Interviewer: The target is the gamma-glutamylcyclotransferase AIG2-like domain-containing protein from Beggiatoa.

Target sequence: MKPQEYLFVYGTLLKNMQHAMHQPITRYAEFIDTAHFQGKLYEVNGYPCAIYSPLTSEHVFGELYCLHQAEELFLLLDDYEGCSQRFPTPTEYIRQKMPVFSTTGQGVLAWIYLYNWKIHGLQRIYSGNYLHFTHQQIAV

Starting binder: MDDEEKKLKKLALKILEILSKKGLSPEEMILKFQRIFFGEDGLSYFEKYFGIDESQIIKLWELINKFFEEEIKKEEEER

Here is the predicted structure of the unmutated complex.
């Protein structure tokens, strides 16, 4: 029996961002809950990027999915995120497992696309909530 | 202290010993912690050679992260 795999998304792949690449997620995965991981969120060239934080007060919010066809999905998403084998290293994003906590506080290890370049000078999104950040910019 | 708790604390101490190697900036230590603990080799190693499951791995992370966060706070207070 294959081990259970999870995906956490926090940016353009969120359901309500309505990016076309959310469609493969709905095909190969099932939405579980909203969730967060312990991290920092930034914006780079109009795109979100997140890194791990050792501080328990710092969260990045998003959506947790249970994958039933993980290999198929990651072939598509790794290319979309620019971290498949056809891209030169160091890639801008990497896919890594992190503890992710649902609204119930239950923790699982989930795959996340984390930023892999330097964050110096990038705009910090202190709320950790990309969807909210994009809505605030539209409402101005 | 039960056997699970003792096992996890022993693992945490081993990881903290590796992290305390000389010459690292705070940023380098954070990155090293991430690479050691959540890197593909680290997670597979914990499951295979120490026989711990996912919930125990998360508890192990909490122990290590708490220590690391406390050390960061001590450095900020001493400034």
């Amino acid at each position: 029996m294959k081990p259970q795999e999870y995906l956490f998304v926090y940016g353009t792949l969120l359901k309500n961002m309505q990016h076309a690449m959310h469609q493969p997620i709905t095909r190969y995965a099932e939405f579980i809950d909203t969730a967060h991981f312990q991290g920092k969120l930034y914006e780079v060239n109009g795109y979100p990027c997140a890194i791990y934080s050792p501080l328990t007060s710092e969260h990045v919010f998003g959506e947790l999915y249970c994958l039933h066809q993980a290999e198929e999905l990651f072939l598509l998403l790794d290319d979309y995120e620019g971290c498949s084998q056809r891209f030169p290293t160091p890639t801008e994003y990497i896919r890594q497992k992190m503890p992710v906590f649902s609204t119930t506080g239950q923790g699982v290890l989930a795959w996340i696309y984390l930023y892999n370049w330097k964050i110096h000078g990038l705009q910090r999104i202190y709320s950790g909530n990309y969807l909210h950040f994009t809505h605030q910019q539209i409402a101005v | 202290m039960d056997d699970e708790e003792k096992k996890l604390k022993k693992l945490a101490l081993k990881i903290l010993e590796i992290l305390s190697k000389k010459g690292l900036s705070p940023e380098e230590m954070i990155l090293k912690f991430q690479r050691i603990f959540f890197g593909e080799d680290g997670l597979s190693y914990f499951e295979k050679y120490f026989g711990i499951d996912e919930s125990q791995i998360i508890k192990l992370w909490e122990l290590i992260n708490k220590f690391f966060e406390e050390e960061i706070k001590k450095e900020e207070e001493e400034r």

Designer: Every structure and binding effect here, however plausible, is computed rather than measured.

Interviewer: The first round mutates the binder with I30->V and E54->D. I30, in helix 2, rests on target Y52 and P54; E54, in helix 4, touches target L109 and hydrogen-bonds to its backbone. What happens to the bound state?

Designer: It is predicted to be stabilised, so this becomes the baseline. V30 keeps both partners. D54 loses the hydrogen bond but still touches L109, joined by binder I57, perhaps because the shorter side chain makes room.

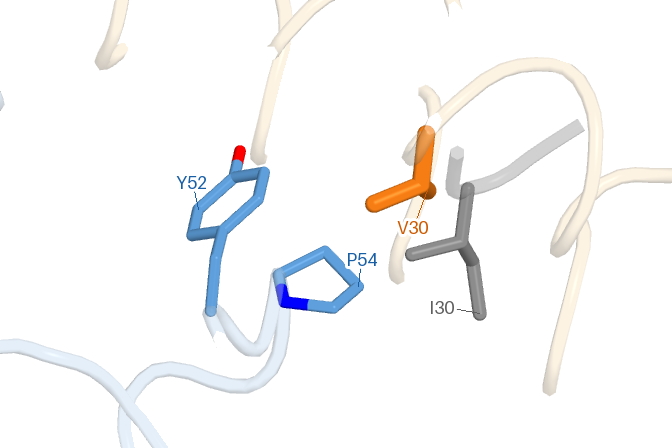
I30->V beside target Y52 and P54, with the old side chain gray, the new one orange and target residues blue. Here and below, any dashes link polar atoms that lie close in one sampled model; the discussion ignores those that don't recur across predictions.

Interviewer: Binder F38, in helix 2, lies against target M98 and P99, while loop residue G39 grazes target Q96. Can I order F38->Y with G39->S without losing binding?

Designer: Yes, predicted binding holds steady, and the baseline stays. Y38 keeps that packing and its backbone bonds to Q96, so either aromatic ring seems to fit.

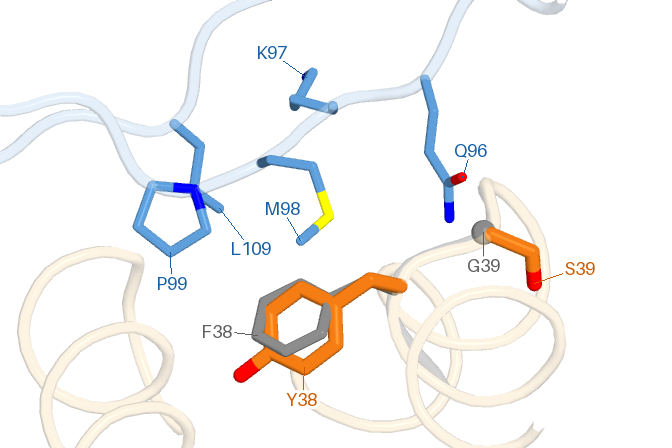
F38->Y and G39->S near target Q96 to P99 and L109.

Interviewer: Binder Q34, in helix 2, touches target Y52 and hydrogen-bonds to target Q96; D54 contacts target L109. How do Q34->E and D54->L alter recognition?

Designer: Modelled recognition worsens sharply, and no reliable bound arrangement emerges. Glutamate lacks glutamine's side-chain hydrogen donor and adds charge, which may matter, but either mutation could be responsible.

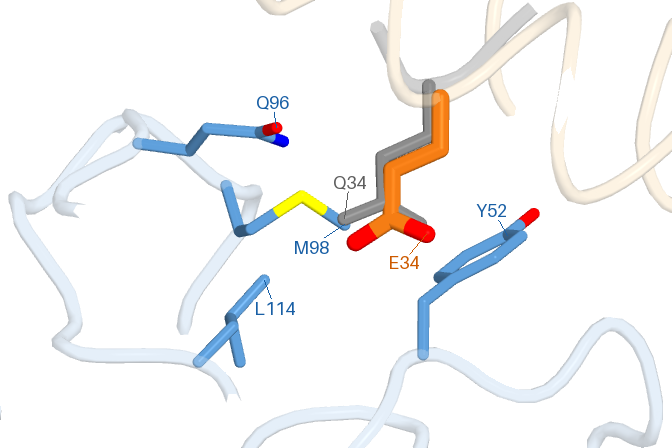
Q34->E near target Y52, Q96, M98 and L114.

Interviewer: Next come V30->I, Q34->L, F38->M and E69->D. The first three positions cover target Y52, P54, Q96, M98 and P99; E69, in helix 4, touches target L55. Is affinity gained or lost?

Designer: Much predicted affinity is lost. The binder shifts: L34 leaves Y52, M38 moves to target L109, and D69 hardly reaches the target. Several weakened contacts probably add up.

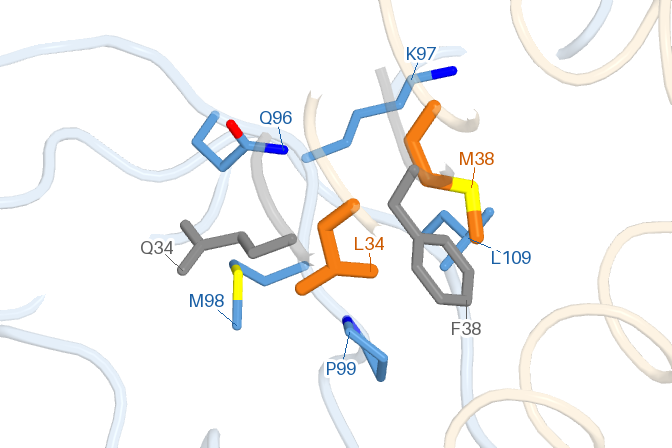
Q34->L and F38->M near target Q96 to P99 and L109, with the old binder overlaid on the new pose.

Interviewer: Are D2->T, V30->I, L63->I and I72->V favourable together? Binder D2 and L63 have no lasting contact, V30 meets target Y52 and P54, and I72 brushes P54.

Designer: Favourable in the prediction, giving a new baseline. I30 keeps its partners and V72 reaches target L55. Binder N65 and E69 regain hydrogen bonds lost in the first round, to target Q38 and the backbone of P54 and T56. Helix 4 may sit better, though no single mutation can be credited.

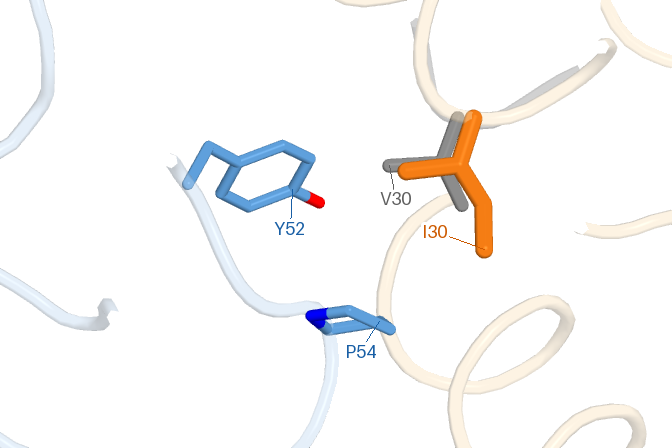
V30->I beside target Y52 and P54.

Interviewer: What do I30->V, F33->L, R35->K and N65->M do to the bound state? I30 touches target Y52 and P54, F33 grazes Y52, and R35 contacts target I94 and N116. N65 hydrogen-bonds to target Q38, Y52 and the P54 backbone.

Designer: The model has it destabilised. L33 and K35 make no lasting contact, and M65 merely rests on Y52. Methionine cannot replace the amide's hydrogen bonds, a likely cost despite a new salt bridge between binder E76 and target K40.

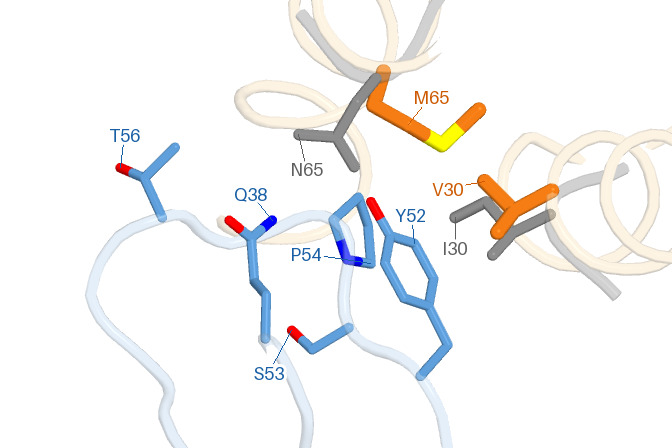
N65->M and I30->V near target Q38, Y52, S53, P54 and T56.

Interviewer: Binder F46, in helix 3, and I52, in a loop, have no stable target contact; E62 skims target F101. Can I safely order F46->L, I52->L and E62->Q?

Designer: Yes, binding is expected to improve, and all three enter the baseline. The leucines stay off the target and Q62 still only skims F101, so the contacts don't explain the gain.

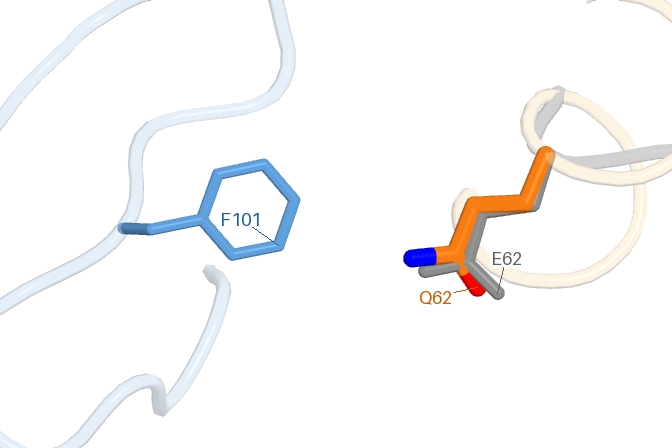
E62->Q beside target F101.

Interviewer: How do F38->L, L43->P and I58->K affect recognition? F38 covers target Q96, M98 and P99, and L43 touches target K97. I58, in helix 4, nestles among target P99, F101, G107, V108 and L109.

Designer: Predicted recognition deteriorates badly, with no convincing complex. Lysine would bring charge into a hydrophobic patch, proline could distort helix 3, and leucine lacks the ring. Any of these might contribute.

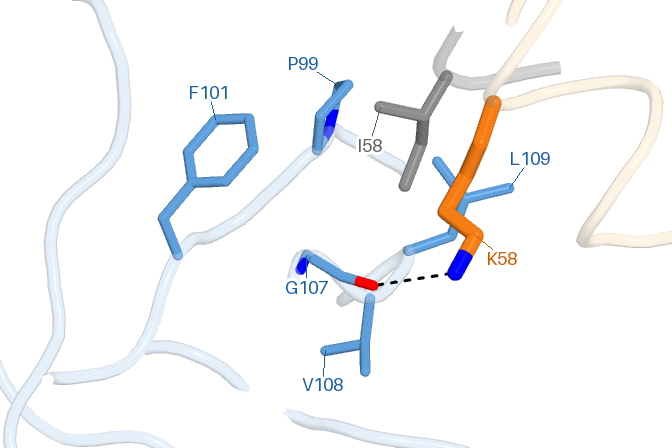
I58->K among target P99, F101, G107, V108 and L109.

Interviewer: Does F38->Y with E69->T gain or lose affinity? F38 has those same partners, while E69 lies along target P54, L55 and T56, hydrogen-bonding to T56.

Designer: It loses heavily in the model. Y38 retains its packing, but T69 only bonds to the P54 backbone. Since tyrosine was tolerated earlier, I suspect threonine is too short to hold this target loop.

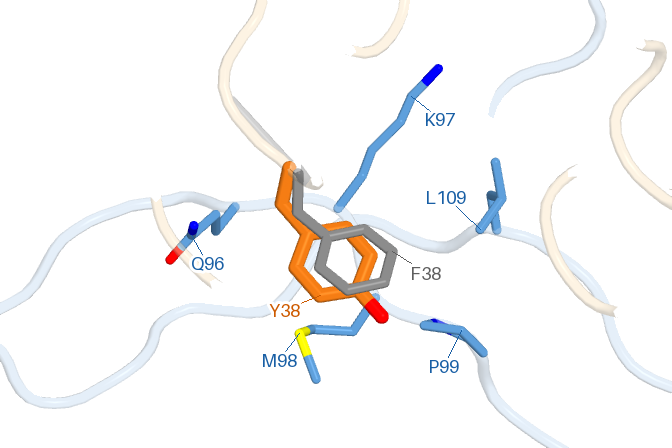
F38->Y near target Q96 to P99 and L109.

Interviewer: Consider Q34->I, W61->Q, N65->I and K73->I. Q34 and N65 make their hydrogen bonds, and K73 touches target L55. W61, in helix 4, spans target Q38, Y52, P99 and F101. Favourable or unfavourable?

Designer: Strongly unfavourable, as computed. Q61 preserves tryptophan's hydrogen bond to Y52 but loses most of its packing, and I34 and I65 make no hydrogen bonds. Both surface coverage and polar pairing probably suffer.

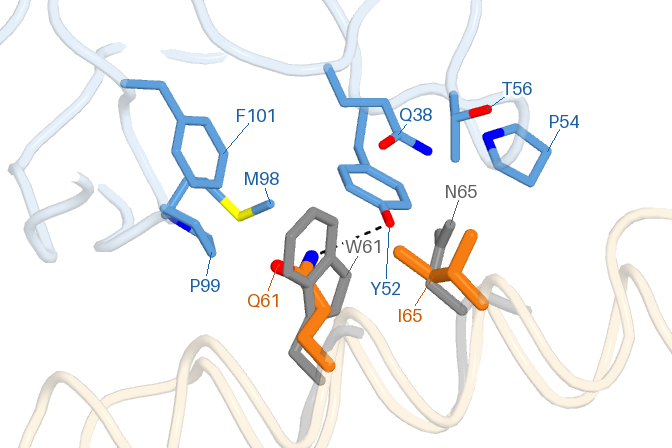
W61->Q and N65->I near target Q38, Y52, P54, T56, M98, P99 and F101.

Interviewer: How does the bound state respond to K32->A, Q34->L and S55->N? Binder K32 and S55 lack lasting contacts; Q34 touches target Y52 and M98 and bonds to Q96.

Designer: It is predicted to be less stable. N55 just brushes target G107. L34 keeps the packing and its backbone hydrogen bond but has no amide for Q96, a plausible cause.

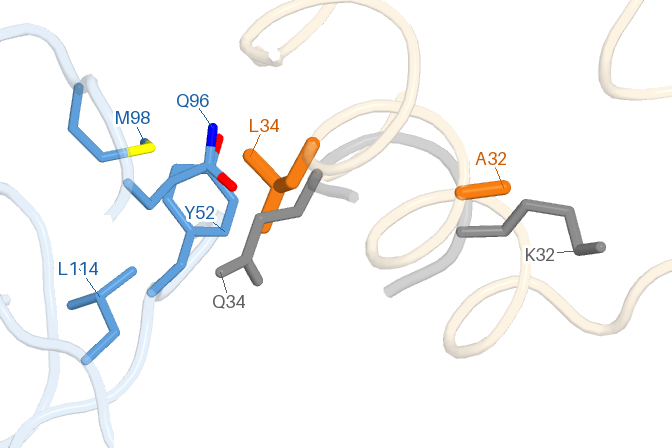
Q34->L and K32->A, with target Y52, Q96, M98 and L114.

Interviewer: Binder R35, in helix 2, leans on target I94 and hydrogen-bonds to target N116; loop residue D53 has no steady partner. Can I order R35->E with D53->S?

Designer: Yes, binding should hold in the model, leaving the baseline unchanged. E35 gives up both contacts and only grazes target Q96, suggesting that the arginine contributes little.

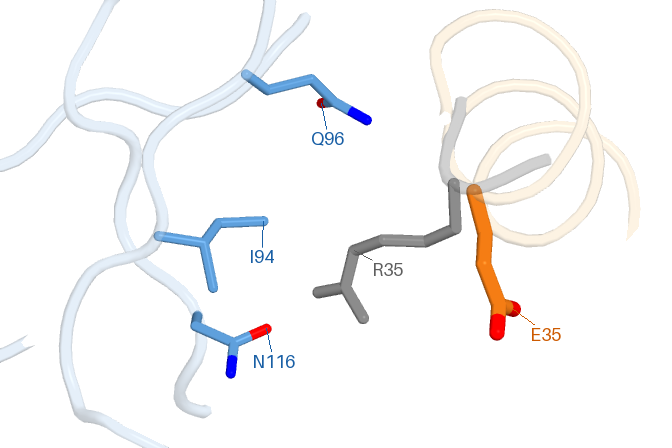
R35->E near target I94, Q96 and N116.

Interviewer: What about recognition with Q34->Y, D54->E, Q62->L and N65->Y? Q34 and N65 hydrogen-bond on either side of target Y52, D54 touches target L109, and Q62 skims target F101.

Designer: It is predicted to be far poorer, without a dependable pose. Bulky tyrosines may not fit where the amides sat, though these mutations aren't separated.

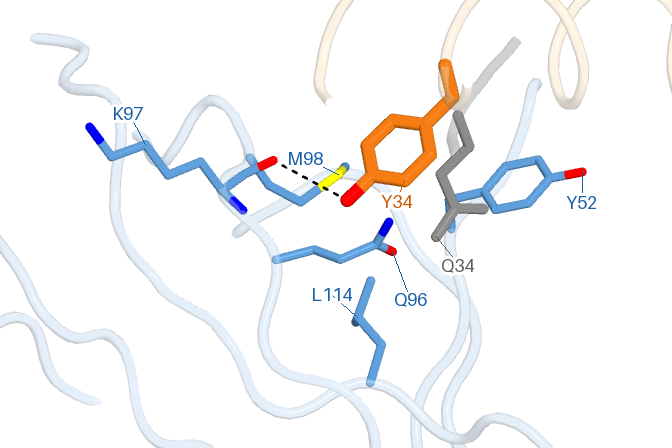
Q34->Y near target Y52, Q96, K97, M98 and L114.

Interviewer: Now S25->D, at a loop position without target contact, accompanies Q34->L, at the partner of target Y52, Q96 and M98. Does affinity rise or fall?

Designer: Computed affinity falls. D25 stays off the target, while L34 packs without bonding to Q96. A repeated loss with different companion mutations points to the glutamine's hydrogen bonding.

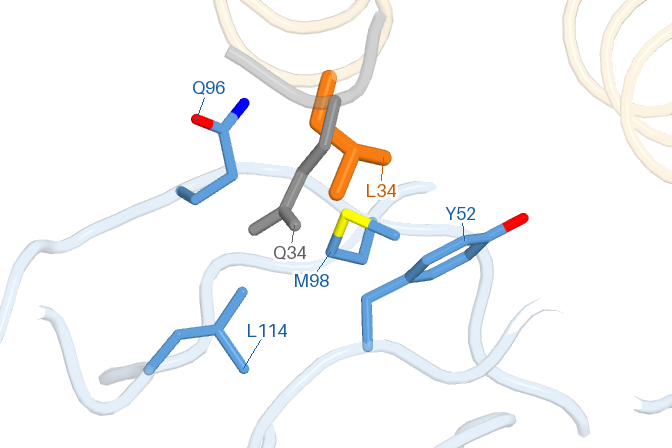
Q34->L near target Y52, Q96, M98 and L114.

Interviewer: Is R35->E with G39->S favourable? R35 contacts target I94 and N116, and G39 lightly touches target Q96.

Designer: The prediction looks neutral, so the baseline stands. Both new residues merely brush Q96, and the arginine's contacts again seem dispensable.

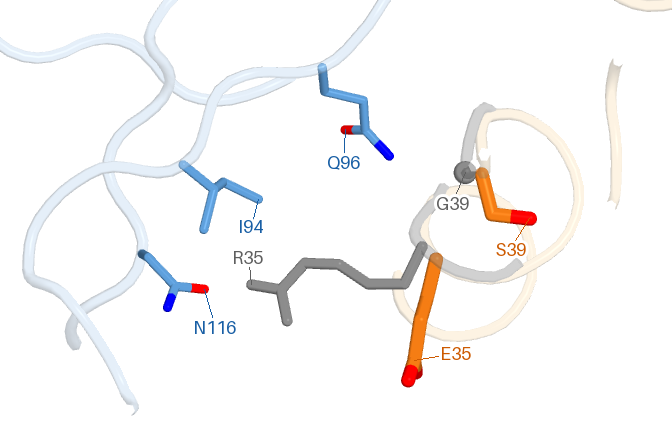
R35->E and G39->S near target I94, Q96 and N116.

Interviewer: How does the bound state fare with F33->A, Q34->N and E69->N? F33 grazes target Y52, Q34 bonds to target Q96, and E69 holds target P54 to T56.

Designer: It is greatly destabilised in the model. A33 loses contact and N34 scarcely reaches Q96. N69 bonds to the loop's backbone but not the T56 side chain. Even with an amide, reach appears to matter.

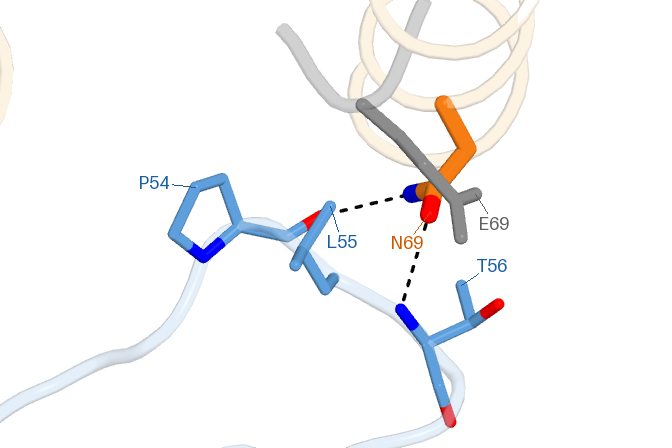
E69->N beside target P54, L55 and T56.

Interviewer: Neither binder L16, in helix 1, nor S25 stays in contact with the target. Can I order L16->I and S25->T?

Designer: Yes, expected binding is about the same, and the baseline remains. Both are conservative swaps that stay away from the interface.

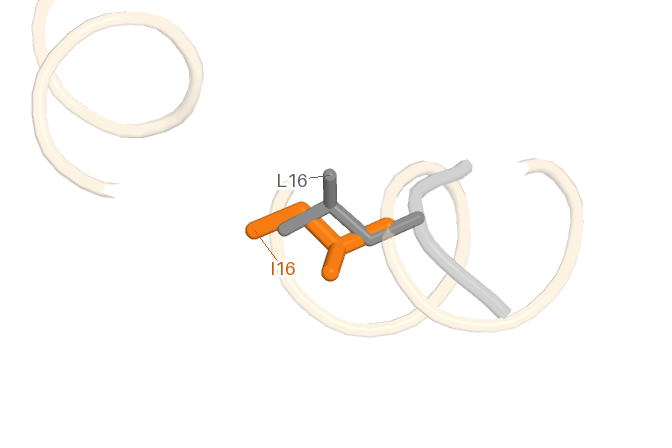
L16->I, with no target residue close enough to draw.

Interviewer: How do I30->L, F33->L and E76->D change recognition? I30 rests on target Y52, F33 grazes it, and E76 skims target L55.

Designer: Modelled recognition is much worse. L30 touches Y52 and target P54, while L33 and D76 make no lasting contact. Binder W61 loses its packing on target Q38, P99 and F101, so small shape changes may displace helix 4.

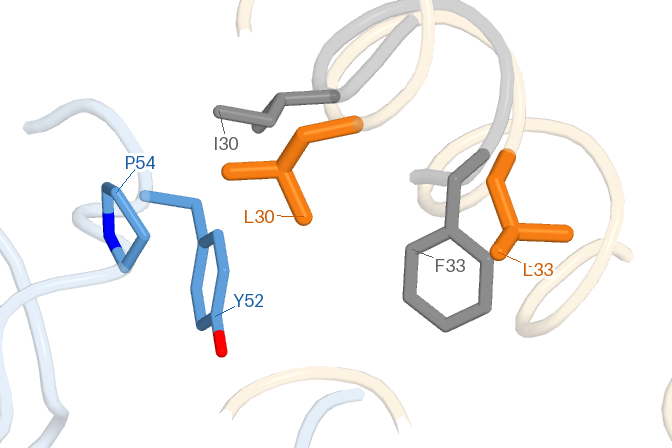
I30->L and F33->L near target Y52 and P54.

Interviewer: Do R35->K, L43->R, I57->L and E69->Y gain or lose affinity? R35 contacts target I94 and N116, L43 target K97, I57 target L109, and E69 the target's P54 to T56 loop.

Designer: Predicted affinity drops steeply. K35 disengages, L57 hardly touches L109, and R43 brings positive charge against K97. Y69 packs without hydrogen bonds, and binder N65 lets go of P54. Weaker attachment to that loop is one likely contributor.

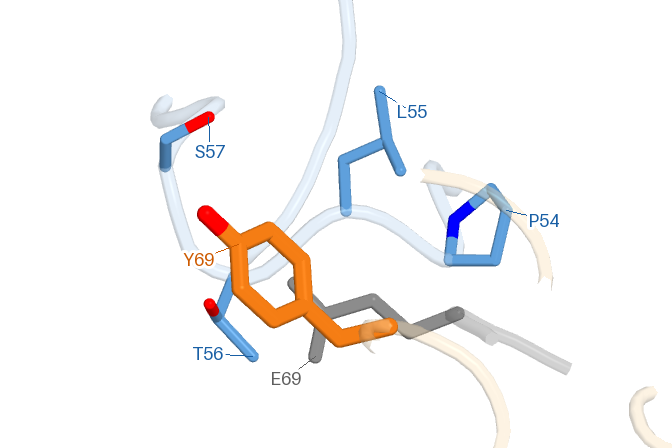
E69->Y beside target P54, L55, T56 and S57.

Interviewer: Which design comes out best overall?

Designer: The baseline from round seven, with a confidently modelled interface and far better predicted binding than the start. It carries D2->T, F46->L, I52->L, E54->D, E62->Q, L63->I and I72->V.

Final binder: MTDEEKKLKKLALKILEILSKKGLSPEEMILKFQRIFFGEDGLSYLEKYFGLDDSQIIKLWQIINKFFEEEVKKEEEER

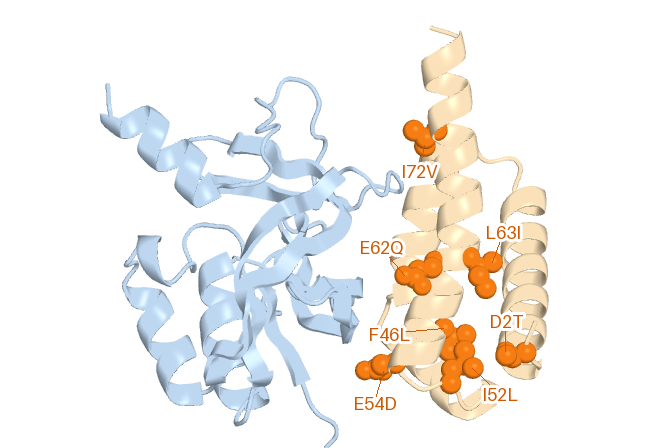
The final complex, with the target pale blue, the binder pale orange and side chains that differ from the start as orange spheres.

Interviewer: What does this target want from a binder?

Designer: The predictions favour hydrophobic packing on its strands: binder I58 and W61 over target P99 and F101, I57 on L109, phenylalanine or tyrosine at binder 38 over M98, and isoleucine or valine at binder 30 against Y52.

They also favour polar side chains with the right reach: binder Q34 for target Q96, N65 for target Q38, Y52 and P54, and E69 for target T56. Binder positions 35 and 39 look more forgiving.

Avoid shortening those polar residues or making them hydrophobic or aromatic. Charge at binder 58, a smaller residue at 61, and proline or arginine at 43 also look risky, although each appears only alongside other mutations.